# A two-helix minibinder on a Spirochaetota transcriptional regulator

The surface covered by the binder was a largely helical face of a transcriptional regulator from Spirochaetota, whose sequence here may represent a single domain. It comprised a helix near the N-terminus, a short helix following it, and the long C-terminal helix. A 64-residue minibinder lay across this face as two helices joined by a loop.

Target sequence: MSDESNEQYNYKNYDSILNSPIRLAIMSLLLGSGEAEFTFIRDSIGATDGNLSRHLAKLEEEKLIEVRKEFEGKKPVTWQKLTPEGKDALYAYLAKLEKLIASVKK

Starting binder sequence: ESEESEEEKIEALRRFVRNVDEMEESMARFAEKLLASGEYAEAFEKLRERFKYLKKAAEEALEQ

Computed backbone of the complex, before any changes:
Amino acid sequence: MSDESNEQYNYKNYDSILNSPIRLAIMSLLLGSGEAEFTFIRDSIGATDGNLSRHLAKLEEEKLIEVRKEFEGKKPVTWQKLTPEGKDALYAYLAKLEKLIASVKK
Amino acid sequence: ESEESEEEKIEALRRFVRNVDEMEESMARFAEKLLASGEYAEAFEKLRERFKYLKKAAEEALEQ
């Protein structure tokens, strides 16, 4: 029994971040749309403003999305976009699950 | 303690299946709204296919 190289890299942080159904849904939406405005995401997943803001902030902190703020007239509008790292994180998450399934199937 | 056991693998697969189930309504709604947006809809469709495949494979592994 020897466990080394644990917590050497950030791979566990991706699993923790993506083991959330709401964050998976947000990232999947952004993969399909390329970018989306805050209220579109909110209405699509049925979240409150505060709850969505918290999940988006977490995704932005991990660099899985980018947030762009602009104004349409007097109204501030925020757009969220999936980063290349976010796209890669989604596919890596699924690849890890595929390996996990294979290890259980025998 | 924290050991990589068959039980831990099974629980991770059950959590994945549950997560996919919980996000399914949102994903279906996204698909309908996003399919008109062109090339990003194709990447999303492939992603949804991958989720469905892996969920089914996880369910089969859990039932053996």

All structures and outcomes came from computational prediction, not from an assay. At each step, a script made several replacements in the parent sequence, the best design up to that point, and the variant took its place only if it ranked higher. Target residues are labelled as such, and all others belong to the binder.

## The ends of the interface and the binder loop

The first step, K9->A/A61->Q, ranked lower than the starting sequence. K9, in the first helix, had rested on target L100 and V104, whereas alanine reached only the leucine. In the second helix, Q61 kept target V104 but lost target K105, and nearby Q64 gave up a hydrogen bond to the target backbone. Either replacement could have loosened this end of the interface.

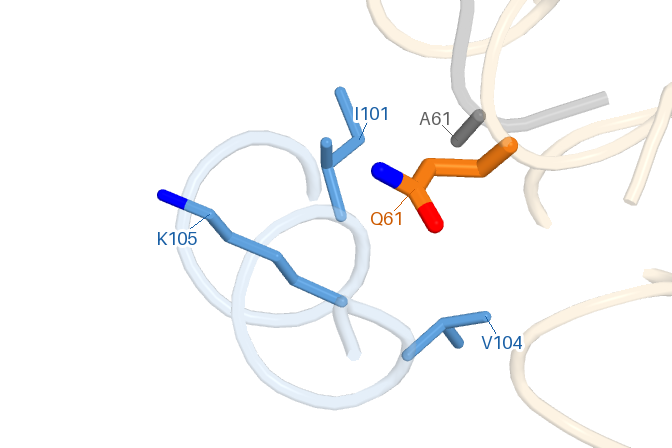
A61->Q beside target I101, V104 and K105, with the old side chain in gray, the new one in orange and target residues in blue. In every panel, a dashed line is a polar contact in that particular model; a bond that most other predictions lack is treated as absent in the text.

E6->Y/F30->H also ranked lower. Position 6 only grazed target V104 with either side chain. F30, late in the first helix, had covered target A25, L29, S44 and I45, of which histidine retained just the serine. A polar ring probably suited this mostly nonpolar patch poorly, although the replacement was not tested alone.

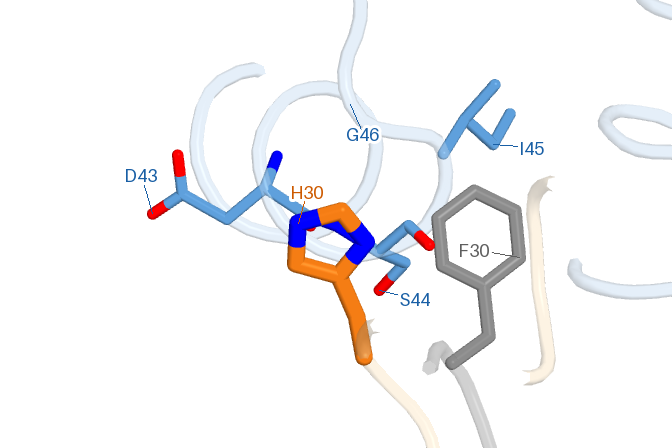
F30->H near target D43, S44 and I45, with the old binder laid onto the new pose.

Y40->D/F44->A left the ranking about unchanged. Loop position 40 lost a marginal contact with target G32, and shortening F44 removed its packing against target S28, while A43 settled against target G32. Neither aromatic ring appeared essential.

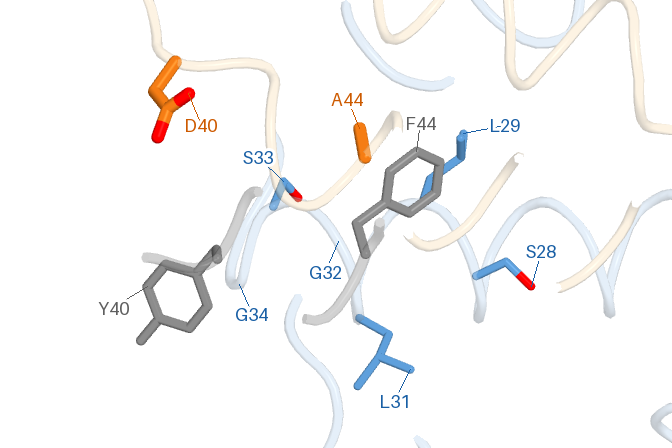
F44->A and Y40->D with target S28, L31, G32 and S33.

With I10->K/N19->S/M27->L, the design again ranked about level with its parent. K10 gained a contact with target V104, and serine preserved the contact of position 19 with target P21. Leucine only brushed target A25 and S28, where methionine had lain against the latter. Gains and losses may have offset each other.

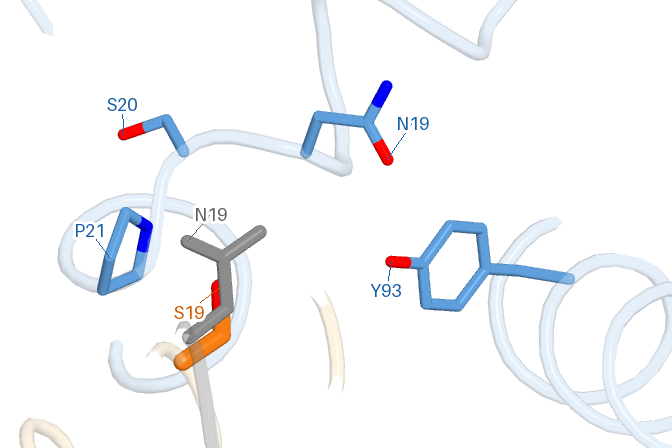
Binder N19->S beside target N19, S20, P21 and Y93.

S5->T/A12->R/Y40->N ranked higher and became the parent sequence. A12 had scarcely reached target L100, but arginine lay against it, as the long aliphatic stem of this side chain allows. Position 5 still had no stable contact, and position 40 remained at the fringe of target G32. The arginine contact was the visible gain, but the step did not establish which replacement mattered.

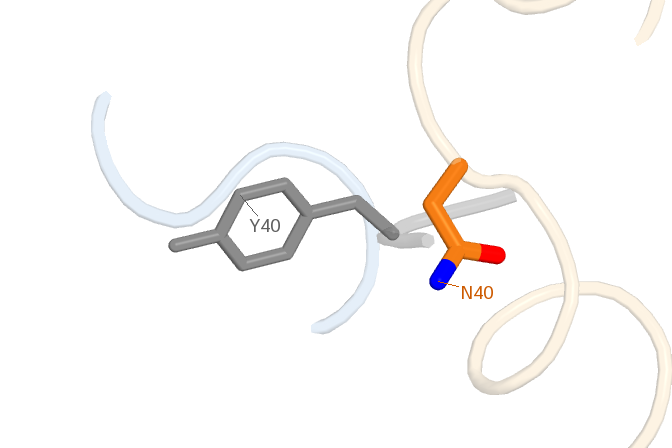
Y40->N, with the old binder laid onto the new pose and no target residue close enough to be drawn.

## The first helix across the target's two N-terminal helices

R29->Q/K33->G/A58->L ranked far lower than the new parent. R29 had hydrogen-bonded to the backbone of target S44 and I45, K33 had lain along target F40, D43 and S44, and A58 had sat against target I101. The variant could not be placed reliably on the target, so its contacts were unknown. The loss of two long basic side chains, a helix-weakening glycine and crowding at position 58 were all possible causes.

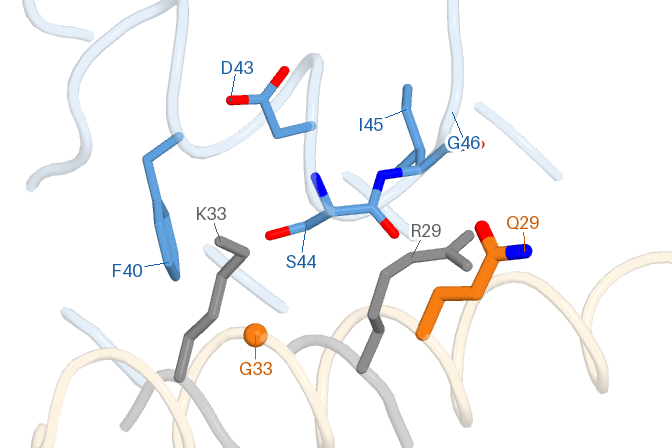
R29->Q and K33->G with target F40, D43, S44 and I45.

A large drop in rank also followed R12->M/M27->R/F30->L. Methionine maintained the contact with target L100, but R27 lost target S28 and only skimmed target A25. In this parent F30 had touched target L29, S33, F40 and S44, and leucine kept only the last. A charge near a nonpolar surface and reduced packing at position 30 may both have contributed, outweighing new hydrogen bonds elsewhere.

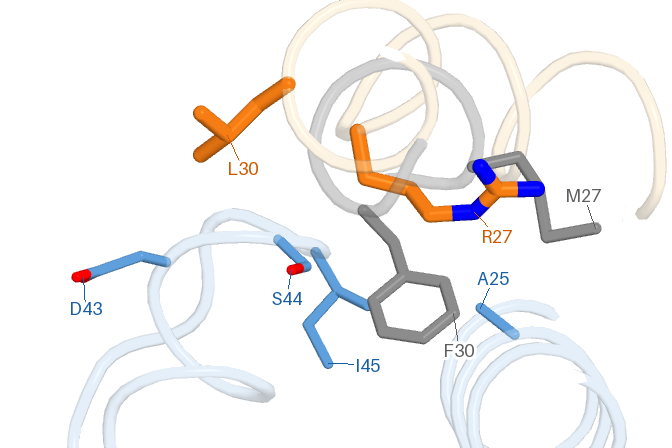
F30->L and M27->R near target A25, S44 and I45, with the old binder laid onto the new pose.

R12->A/N19->S/N40->D made no appreciable difference to the ranking. Alanine largely withdrew from target L100, S19 still met target P21, and D40 had no persistent partner. Because the arginine could be removed here without evident cost, its contact was an uncertain explanation for the earlier improvement.

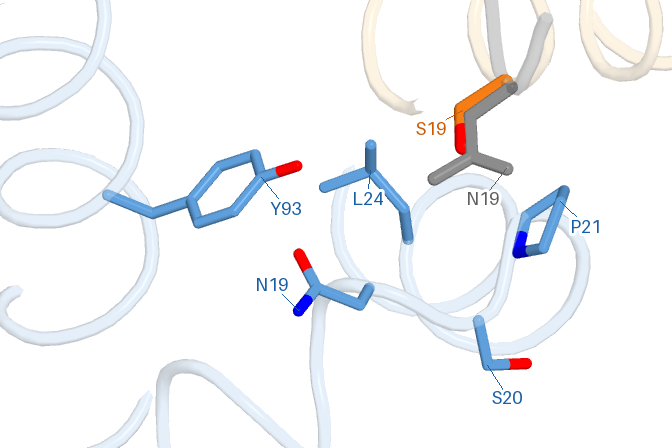
Binder N19->S with target N19, P21, L24 and Y93.

The next step, F30->I/A41->S, ranked higher, and both replacements were carried forward. Isoleucine kept target L29 and exchanged target S33, F40 and S44 for target A25 and I45, giving it an entirely aliphatic set of partners. Neighbouring L34 picked up target S33. Since loop position 41 made no lasting contact before or after, the fit of the branched isoleucine was the likelier cause, though an effect on the loop could not be excluded.

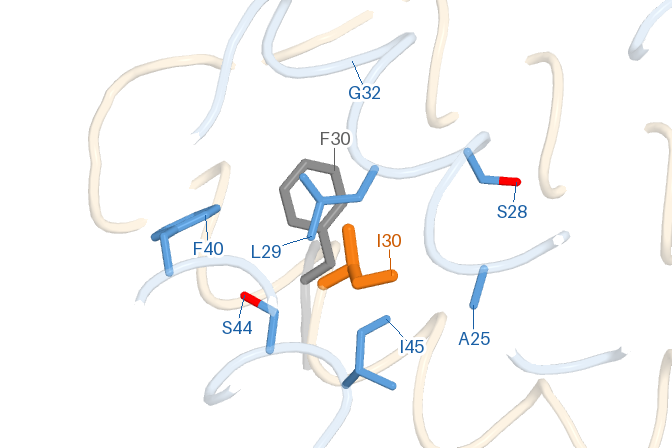
F30->I among target A25, L29, F40, S44 and I45.

## The target's C-terminal helix

S2->Y/A57->G/E63->A ranked alongside the updated parent sequence. Positions 2 and 63 did not engage the target in either form. A57 had packed against target I101, and glycine left only faint contacts with target I101 and K105. A61 meanwhile gained target V104, perhaps compensating for the missing methyl group.

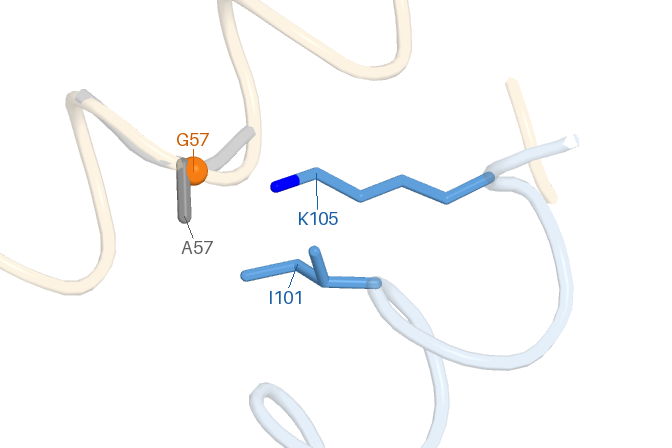
A57->G opposite target I101 and K105.

The variant carrying L13->F/R29->P ranked far lower. Phenylalanine met the same residues as leucine, target L100, I101 and V104, whereas proline lost the contact of R29 with target S44. Proline lacks the amide hydrogen needed for helical hydrogen bonding, so disruption of the first helix was a plausible cause. Strain from the larger ring at position 13 also remained possible.

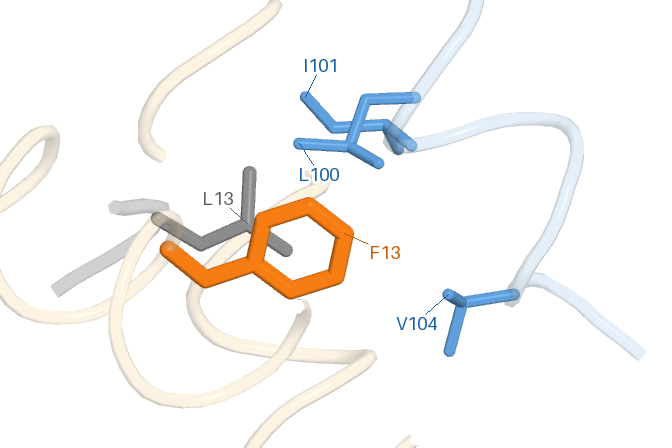
L13->F against target L100, I101 and V104.

K9->R/L34->H placed the design lower than its parent. Arginine preserved the charge and the contact with target L100 but lost target V104, as alanine had done. L34 had covered target S33 and F40, while histidine barely reached the serine. Both replacements thus reduced packing, and their effects could not be separated.

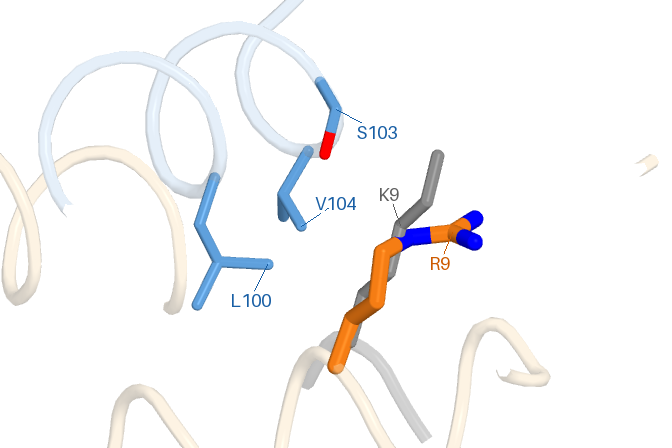
K9->R beside target L100, S103 and V104.

When A57->G/E63->A was tried without the replacement at position 2, the rank held roughly steady. G57 again eased away from target I101, A61 gained target V104, and position 63 stayed out of the interface. The tyrosine in the earlier combination had evidently made little difference.

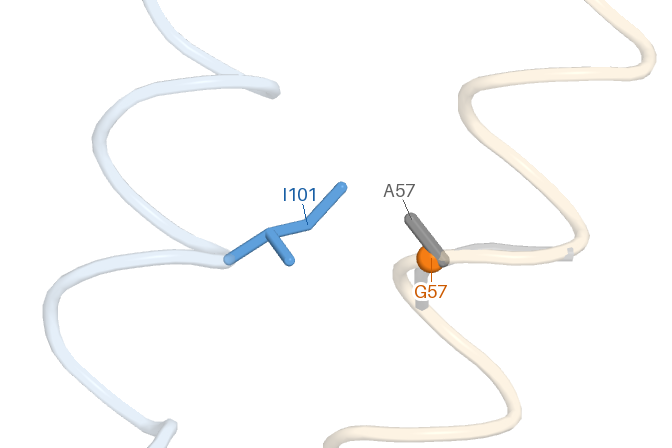
A57->G next to target I101.

E3->G/A57->G likewise ranked neither clearly higher nor lower. Position 3 had no regular partner on the target, and G57 showed the same light contacts with target I101 and K105. Glycine usually destabilizes a helix, but no penalty was apparent at this site.

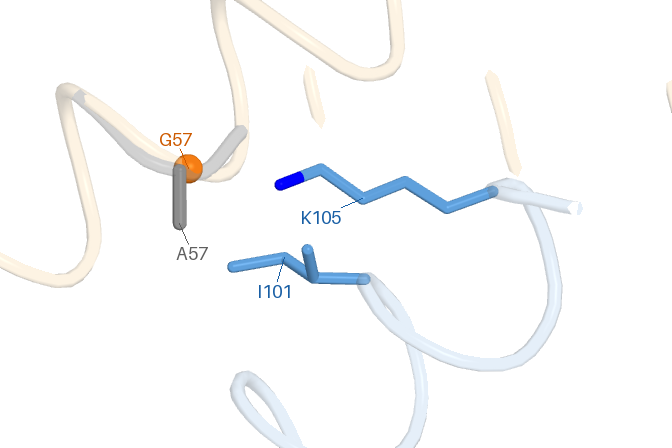
A57->G with target I101 and K105.

For F51->M/A57->G, the ranking was much the same as the parent's. Alongside the familiar loosening at position 57, methionine only grazed target L24, S28 and L94, where the phenyl ring had rested on both leucines. R29 gained hydrogen bonds to the backbone of target S44 and I45, which may have balanced the lighter packing of the second helix.

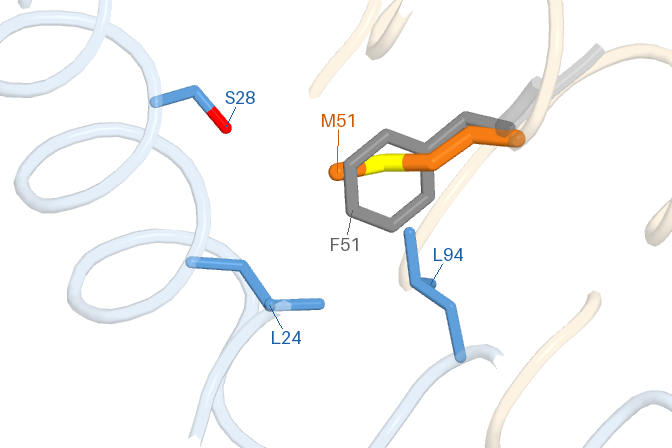
F51->M near target L24, S28 and L94.

## The surface from target N19 to I45

R15->A/E39->Y produced no clear shift in rank. Truncating R15 removed its contact with target N19, while tyrosine in the binder loop lay against target S33 and F40, where glutamate had only brushed the serine. One peripheral contact seemed to have been traded for another.

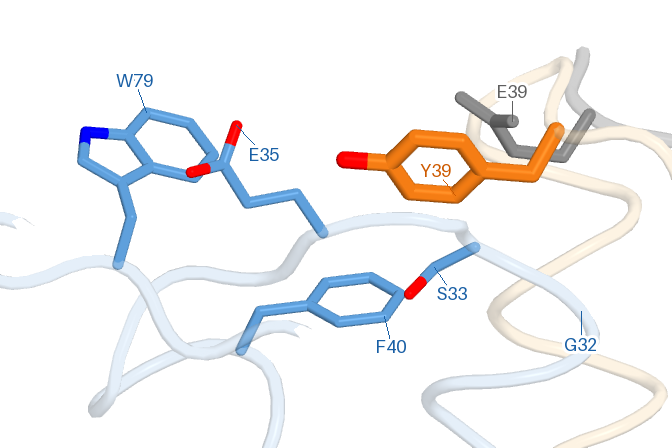
E39->Y with target G32, S33, E35, F40 and W79.

I30->F/F44->L ranked lower. The restored phenylalanine returned to target S33, F40 and S44 at the expense of target A25 and I45, and L44 made only glancing contact with target S28 and G32. Alanine had been tolerated at position 44 in an earlier background, so the result supported a preference for isoleucine at position 30 without proving it.

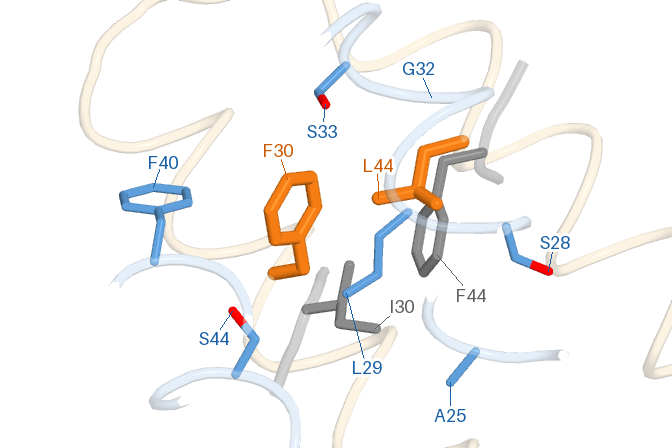
I30->F and F44->L among target A25, S28, L29, S33, F40 and S44.

After N19->H/M23->I/R29->L, the design stood lower than its parent. H19 added target N19 to its contact with target P21, but I23 no longer reached target L24 as the longer methionine had. L29 still touched target S44, although its side chain could not donate the hydrogen bonds open to arginine. Shorter reach at position 23 or lost polarity at position 29 could have been responsible, and the histidine could not be ruled out.

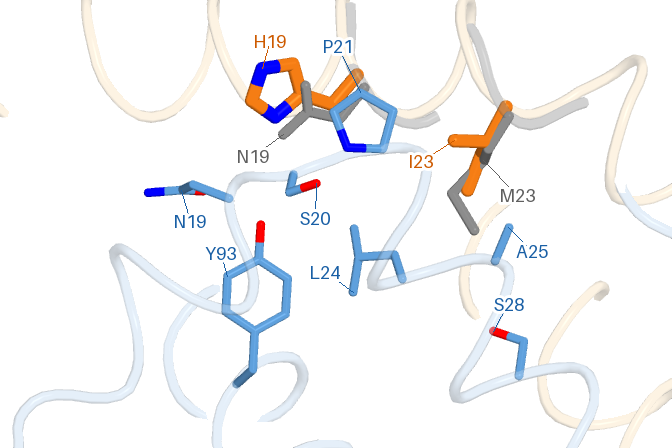
Binder N19->H and M23->I beside target N19, P21, L24 and A25.

E6->L/M27->L/I30->V came out lower in the ranking. L6 gained packing against target V104, but L27 kept target A25 while losing target S28. Valine, one carbon smaller than isoleucine, touched target L29 and S44 and relinquished target A25 and I45. As leucine at position 27 had already appeared in a neutral step, incomplete filling at position 30 was the more likely explanation.

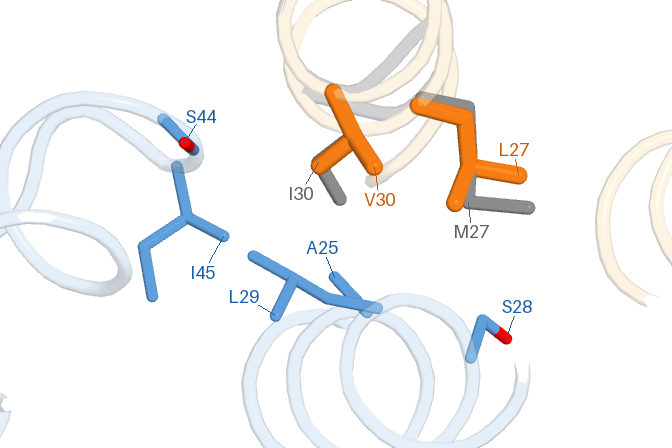
I30->V and M27->L with target A25, S28, L29, S44 and I45.

## The interface as a whole

The best design overall was the one produced by F30->I/A41->S, which also inherited S5->T/A12->R/Y40->N. It ranked far higher than the starting sequence, and its interface was predicted with confidence.

Final binder sequence: ESEETEEEKIERLRRFVRNVDEMEESMARIAEKLLASGENSEAFEKLRERFKYLKKAAEEALEQ

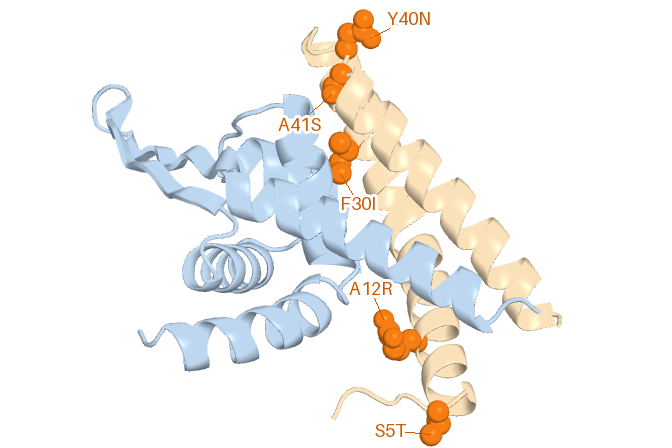
The final complex, with the target in pale blue, the binder in pale orange and the side chains that differ from the start as orange spheres.

Because replacements always came in groups, the preferences of individual positions remained inferences. The predictions most consistently favored isoleucine at position 30, against the aliphatic patch of target A25, L29 and I45. Variants that introduced histidine, leucine, valine or phenylalanine there all ranked lower than their parents. Around this site, the favored arrangement had a long, flexible M23 reaching target P21 and L24, a nonpolar residue at position 27, and L34 over target S33 and F40. The long basic side chains of R29 and K33 lay along the edge at target S44.

On the target's C-terminal helix, the favored design covered target L100, I101 and V104 with K9, L13 and a small A58. F16 on target Y93 and L97, L54 on target L94, and the salt bridge from R50 to target E98 also formed part of this interface but were never varied. Positions 15, 39, 40, 44, 51 and 57 accepted the side chains tried in neutral steps, as did positions 2, 3 and 63 near the termini.

The predictions disfavored combinations that put proline or glycine late in the first helix, placed histidine or a charge at the nonpolar positions 27, 30 and 34, enlarged position 58, or drew position 9 away from target V104. They favored an unbroken first helix, with closely fitting nonpolar side chains along its contact face and long basic ones at its edge.